The target is the GrpB domain of a predicted nucleotidyltransferase (UPF0157 family) from Chitinophaga.

Target sequence: MHTSPHENSWPVWATEPIVVVDHDPSWAAQAMEEIHFLQPLLSPFGNSGIWHIGSTAVQGLCAKPVLDLVAPIASLNSASVITRILSPYHWHYVPYELDQRPWRRFYIKVQQNKRIAHLHLVLPGEARWHEQLRFRDILQDNAYVRQAYAALKSMLAEEYRHDLDAYAAAKSDFIRKTLKDY

Starting minibinder sequence: IIDEIESFLNEDEEILFEMHYKDIIEALNERFGIDEDDEVDDPEKLRKMFEDAVEVVAKKYRKFIGSDD

In silico complex, binder last:
Amino acid sequence: MHTSPHENSWPVWATEPIVVVDHDPSWAAQAMEEIHFLQPLLSPFGNSGIWHIGSTAVQGLCAKPVLDLVAPIASLNSASVITRILSPYHWHYVPYELDQRPWRRFYIKVQQNKRIAHLHLVLPGEARWHEQLRFRDILQDNAYVRQAYAALKSMLAEEYRHDLDAYAAAKSDFIRKTLKDY
Amino acid sequence: IIDEIESFLNEDEEILFEMHYKDIIEALNERFGIDEDDEVDDPEKLRKMFEDAVEVVAKKYRKFIGSDD
């Protein structure tokens, strides 16, 4: 069965420009609310915890106002069932053929046609999410690194305003060096 | 070709095809000159054409998906 195509087959929230804003202290509480909401929905799939990662998890750090949450689950093959469970709560699945990151399944929560949160479903042994936690913790503990990262992100948001892939790629050297050096 | 494509999709590909039907059909037309009313007799050939079309769609939208890898 197929549905009628939309006039634009990619949602409007997918084309938003990159905007980095001053840190909002309420992001931590918002993330905790999302985590508490998601935990009972994900626990049948082997989830034992959900973590707030990314720049919104670091107090005082400017960021895109989009929460990043990571949740280990027992099998990424559960994505179709999880998609049906989360869809009524405005979590939009990004098919893995488009995301092209076989190590995760990726969901975007949308409110008023804006991305407000990302959910990364991963396997418990996936090193990449442990590195994301470690990078967060380095930024929390090291004001110099945090300030350098903030300056980099502000510059890249202006340079790559409409290209999230280029923005993410341009940050990767900084992240890699930070994880190596600290 | 729609019924034939739907017959070989796994669960995730069903979601993909439902959500991005227009883009996938446009990619099939652009790359192979076929439309949804055409027939492709060889299922293995059609499967490969579908995979190529999905890659076109993925490249088109890579910059909009975003992630802090």

All structures and binding changes described here are computed, and none has been measured in the lab.

## Variant 1: Y61F

With Y61F, affinity for the target will probably decrease. In the binder's third helix, Y61 rests against target W10. Phenylalanine keeps that contact and adds target V94 and L98, but binder I65 loses V94, and binder E11 and M19 lose their packing on target S80 and P95. The local gain may come at the expense of fit elsewhere. The starting design remains the parent.

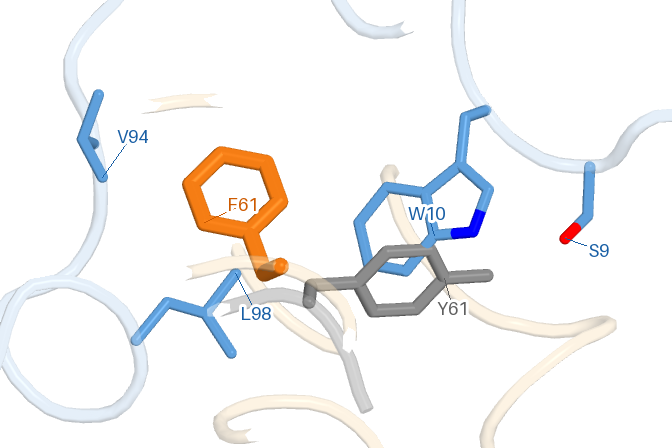
Y61F beside target W10, V94 and L98, with the old side chain in gray, the new one in orange and target residues in blue. Only one of the repeated predictions is pictured each time, with dashes for its possible hydrogen bonds; a bond that most other predictions lack is treated as absent in the text.

## Variant 2: N10I, Y21F, F64L

Predicted affinity following N10I, Y21F and F64L turns out lower, and the variant cannot be placed reliably on the target. Binder N10 and Y21 have no stable contacts in the parent, whereas F64, at the end of helix 3, lies against target W10, A14 and T15. Loss of its ring is a plausible cause, though the mutations are not separated. None is kept.

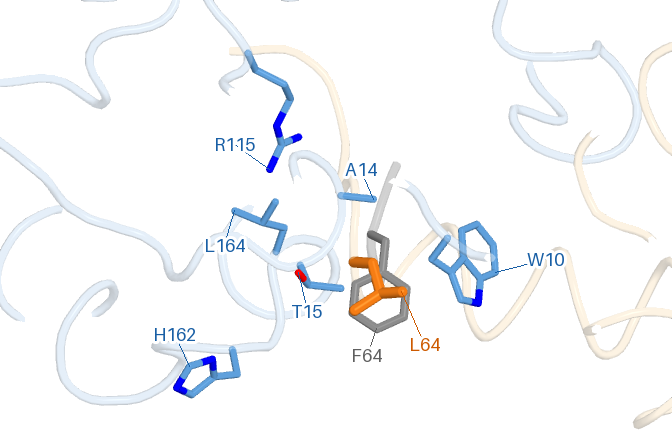
F64L with target W10, A14, T15 and R115.

## Variant 3: E11F, F64Y

The pair E11F and F64Y registers a large drop in predicted affinity. In the parent, E11, in the loop before helix 2, hydrogen-bonds to target S80. Phenylalanine cannot make that bond, and tyrosine adds a hydroxyl to the ring beside target A14 and T15. The modelled complex is too uncertain to show which change matters, and the parent stands.

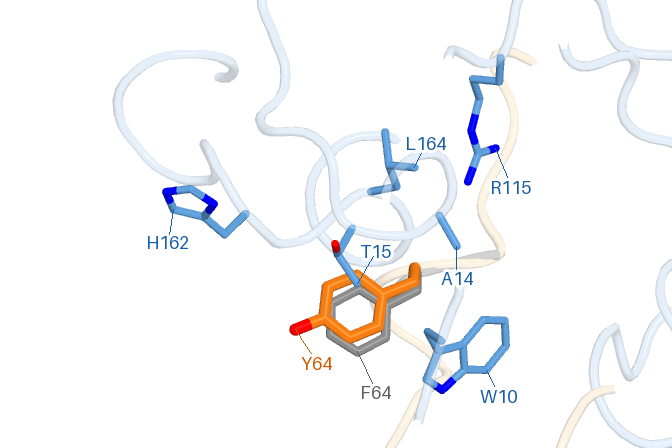
F64Y with target W10, A14, T15 and R115.

## Variant 4: K22D

When K22D is put into the binder, predicted affinity holds roughly steady. This helix 2 residue trades a contact with target P5 for one with H6. Tolerance of a charge reversal suggests that the position contributes little. The mutation is not adopted.

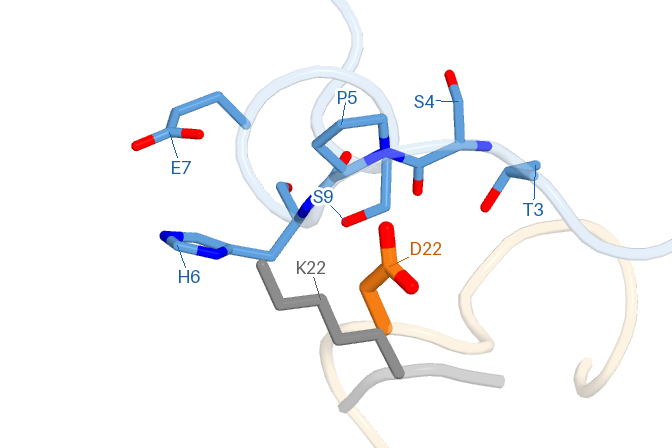
K22D near target P5 and H6.

## Variant 5: Y61F, I65L

With Y61F and I65L together, affinity is expected to fall, and no dependable binding mode emerges. In the parent, I65, just past helix 3, nestles among target W10, V94, L98, D99 and F106, while its backbone hydrogen-bonds to target R115. Leucine branches differently and may fit less well, but Y61F is already unfavorable alone. Both are dropped.

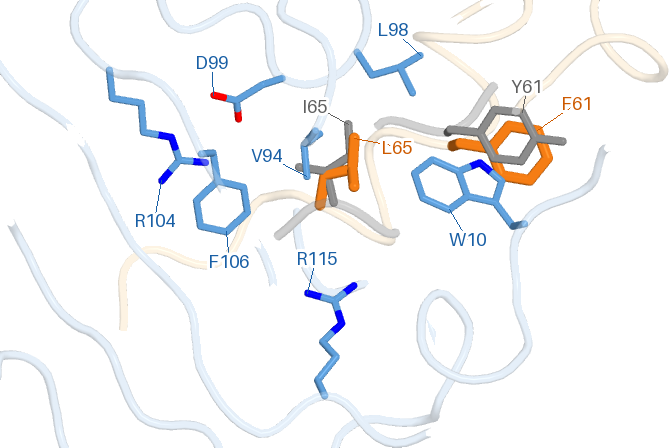
I65L and Y61F with target W10, V94, L98, F106 and R115.

## Variant 6: D12Y, L16H, R62L

Modelled affinity after D12Y, L16H and R62L comes out far lower. All three replace interface residues. Binder D12 hydrogen-bonds to target Y93 and the backbone of Y96, L16 covers target P95, E97 and L98, and R62 hydrogen-bonds to target Q100. Disturbing these polar links while making a hydrophobic contact more polar could explain the loss, but the variant's placement is unresolved. The parent is retained.

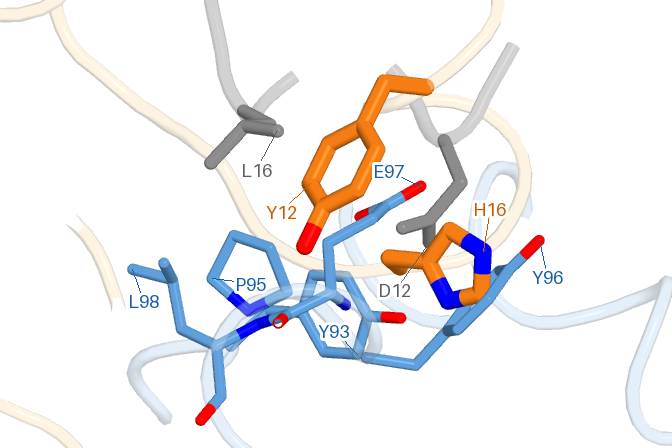
L16H and D12Y, laid onto the parent's pose, with target Y93, P95, Y96, E97 and L98.

## Variant 7: I15Y

The mutation I15Y registers essentially no change in predicted affinity. In helix 2, I15 contacts target S80 and Y93, while the larger tyrosine reaches T83, Y93 and P95. Meanwhile, binder D12 loses its hydrogen bonds to target Y93 and Y96, so gains and losses may cancel. Isoleucine stays.

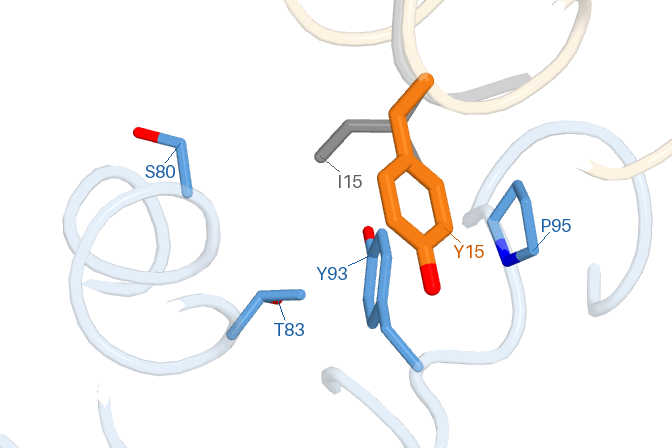
I15Y among target S80, T83, Y93 and P95.

## Variant 8: D23E, I65L

When D23E and I65L are introduced, computed affinity stays about level. Binder position 23 exchanges a hydrogen bond to target S9 for packing on W10. L65 touches only target W13 and L98 and lacks the backbone bond to R115. New contacts, including those of binder D12 and I15 with target P95, may compensate. Neither mutation is carried forward.

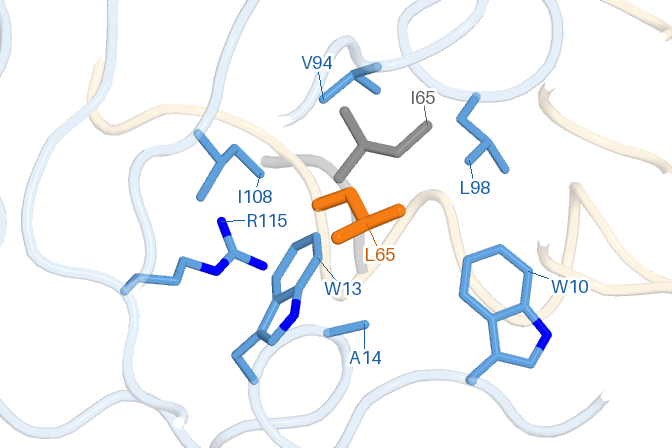
I65L with target W10, W13, V94, L98 and R115.

## Variant 9: E6F, A58L, G66S

With E6F, A58L and G66S, affinity will probably decrease sharply, and the binder finds no well-defined position. Binder E6, in helix 1, makes no lasting contact. A58, in helix 3, sits against target L98, and the loop residue G66 grazes target R104, F106 and L164. Enlarging either small residue could crowd the interface, but this is not tested separately. The parent is unchanged.

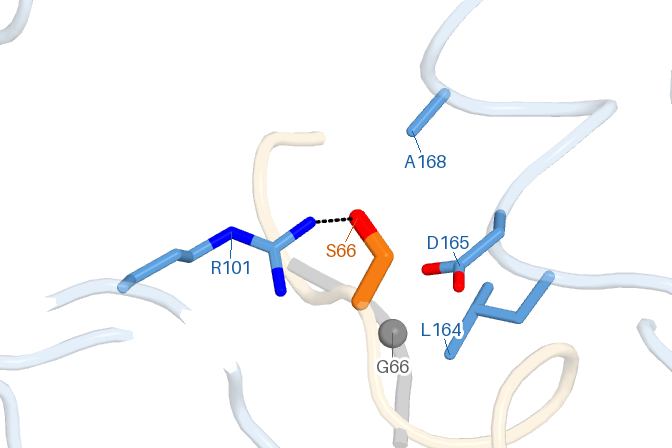
G66S near target R101, L164, D165 and A168.

## Variant 10: L16I

Predicted affinity following L16I turns out much lower. The parent's leucine lies across target P95, E97 and L98, and with isoleucine the complex is no longer modelled reliably. Since the two are isomers, shape is the likely cause: branching next to the backbone changes the side chain's reach and is less favorable in a helix. L16I is discarded.

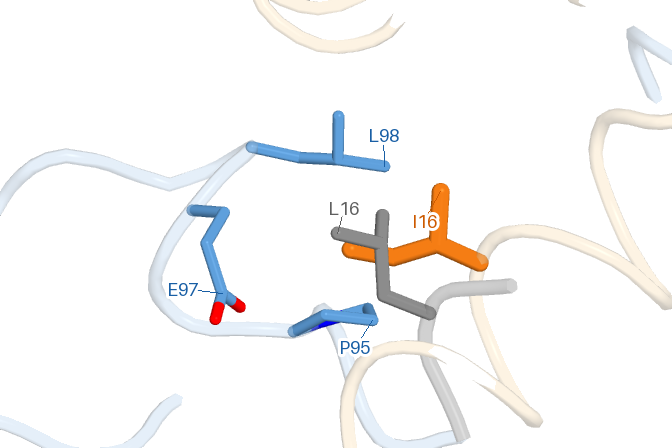
L16I beside target P95, E97 and L98.

## Variant 11: M19E

The mutation M19E registers a rise in predicted affinity. Methionine in helix 2 packs against target P95, whereas glutamate only brushes H92, Y93 and P95. These contacts do not explain the gain, although a partly exposed site may suit a charged residue. This variant becomes the parent.

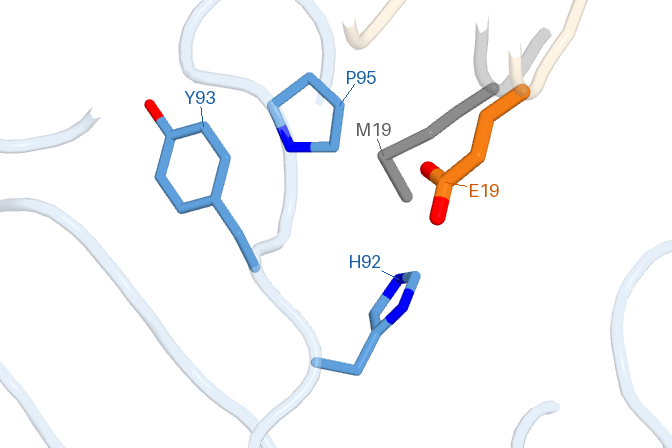
M19E near target H92, Y93 and P95.

## Variant 12: K22D, F64Y

When K22D and F64Y are added to the new parent, predicted affinity falls. Binder position 22 has no persistent contact before or after. Y64 keeps target A14, T15 and the backbone bond to R115, but loses W10. Because K22D was neutral earlier, F64Y is the likelier cause in this background. Neither is kept.

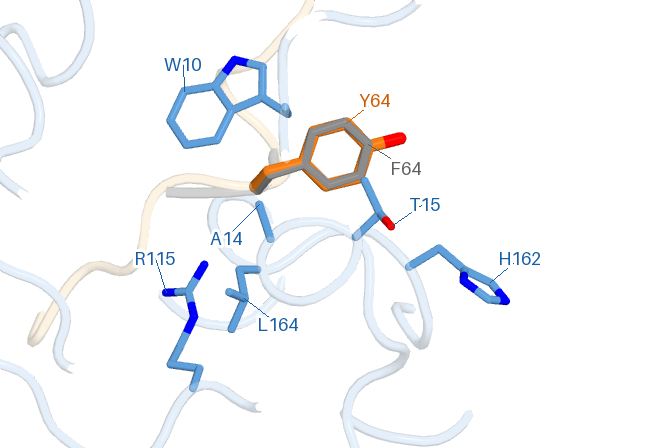
F64Y alongside target W10, A14, T15 and R115.

## Variant 13: E6F, I65L

With E6F and I65L, affinity is expected to decrease. Binder position 6 stays clear of the target. L65 retains target V94 and L98 but gives up D99, F106 and the backbone bond to R115. As in variant 8, leucine seems to fill this site less completely, though an indirect effect of E6F is possible. The M19E parent stands.

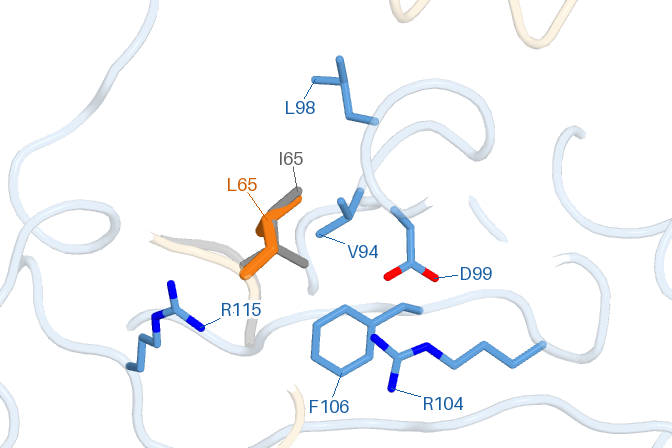
I65L with target V94, L98, D99, F106 and R115.

## Variant 14: Y61W, F64K

Computed affinity after Y61W and F64K comes out far lower. Binder W61 spreads from target W10 onto W13, A14, V94 and L98, while I65 loses target L98 and D99. K64 only skims the surface that phenylalanine covered, and its backbone bond to target R115 is gone. A flexible, charged chain is probably a poor substitute for that ring, but the two effects are not separated. Both mutations are dropped.

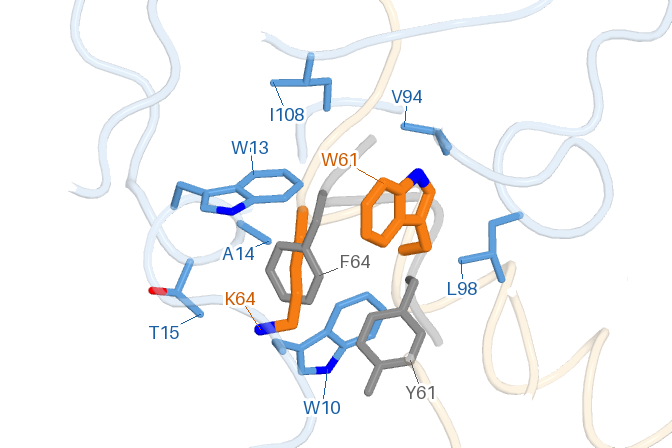
Y61W and F64K with target W10, W13, A14, T15, V94 and L98.

## Variant 15: E11F, Y61W, F64Y

The combination of E11F, Y61W and F64Y registers a gain in predicted affinity. Binder F11 replaces the hydrogen bond to target S80 with packing on S80, T83 and Y93, a surface that can accommodate a ring. W61 moves off target W10 to P11 and T15, and Y64 holds A14, T15 and the backbone bond to R115. Elsewhere, binder D12 and I15 gain target P95, while binder H20 and V57 lose target L98.

Each mutation has appeared in an unfavorable variant, and variant 3 differs from this one only in lacking M19E and Y61W. Their effects therefore appear to depend on context. All three pass into the new parent.

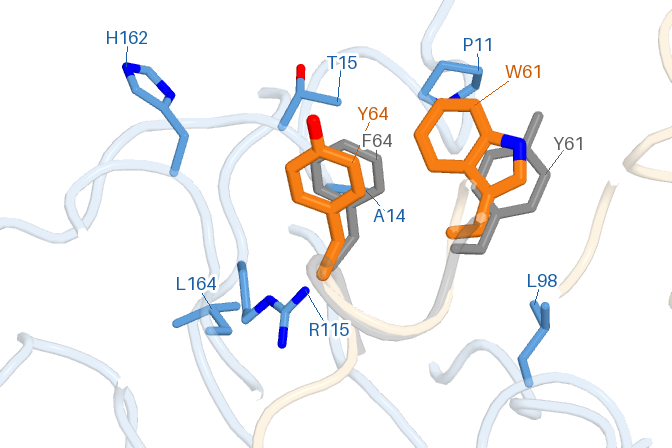
F64Y and Y61W with target P11, A14, T15 and R115.

## Variant 16: L16F, E19D

When L16F and E19D are put into the binder, predicted affinity rises. F16 covers the same target residues as leucine, P95, E97 and L98, with a broader side chain that also lacks isoleucine's early branch. Where E19 only grazed target W10, the shorter D19 packs against it and forms a hydrogen bond. Either change could account for the gain, and both are kept.

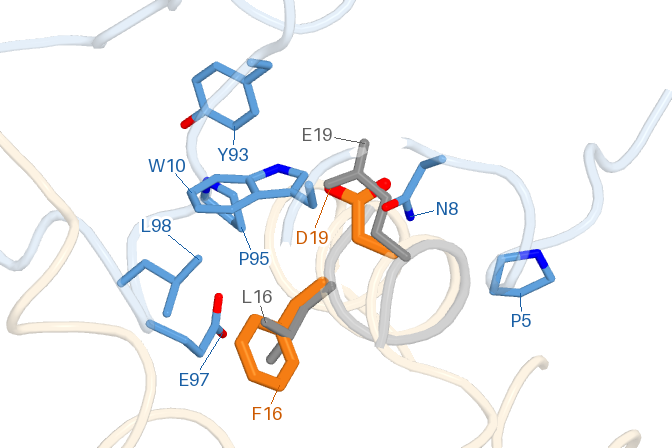
E19D and L16F with target W10, P95, E97 and L98.

## The final design and what the target favors

Variant 16 is the best design overall, with a confidently modelled interface and much higher predicted affinity than the start. Its net mutations are E11F, L16F, M19D, Y61W and F64Y.

Final sequence: IIDEIESFLNFDEEIFFEDHYKDIIEALNERFGIDEDDEVDDPEKLRKMFEDAVEVVAKKWRKYIGSDD

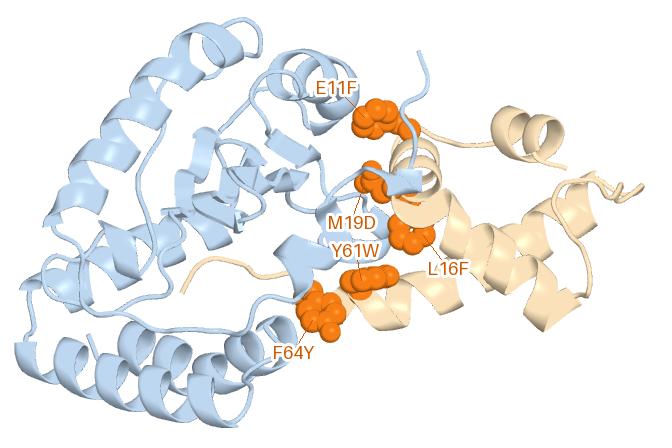
The final complex, with the target in pale blue, the binder in pale orange and side chains that differ from the start as orange spheres.

The predictions favor hydrophobic cover of the target surface from Y93 to L98, supplied by binder F11, I15 and leucine or phenylalanine at 16. Beside these, binder D12 hydrogen-bonds to target Y93 and Y96. Position 19 does better with an acidic residue than with methionine, and aspartate there bonds to target W10.

At the end of helix 3, the predictions favor aromatic residues at binder positions 61 and 64, against target A14 and T15, and isoleucine at 65, among target W10, V94, L98 and F106. Binder positions 63 and 64 make backbone hydrogen bonds to target L164, D165 and R115. The binder's acidic tail, never mutated here, adds a hydrogen bond from D68 to target Q132 and a salt bridge from D69 to target K171.

The clearest mutations to avoid are L16I and Y61F, each predicted to weaken binding alone. Evidence from combinations also argues, less firmly, against a non-aromatic residue at 64, leucine at 65, larger residues at 58 and 66, and replacing D12 or R62. The aromatic substitutions at 11, 61 and 64 are favored as a set and should not be assumed to help individually.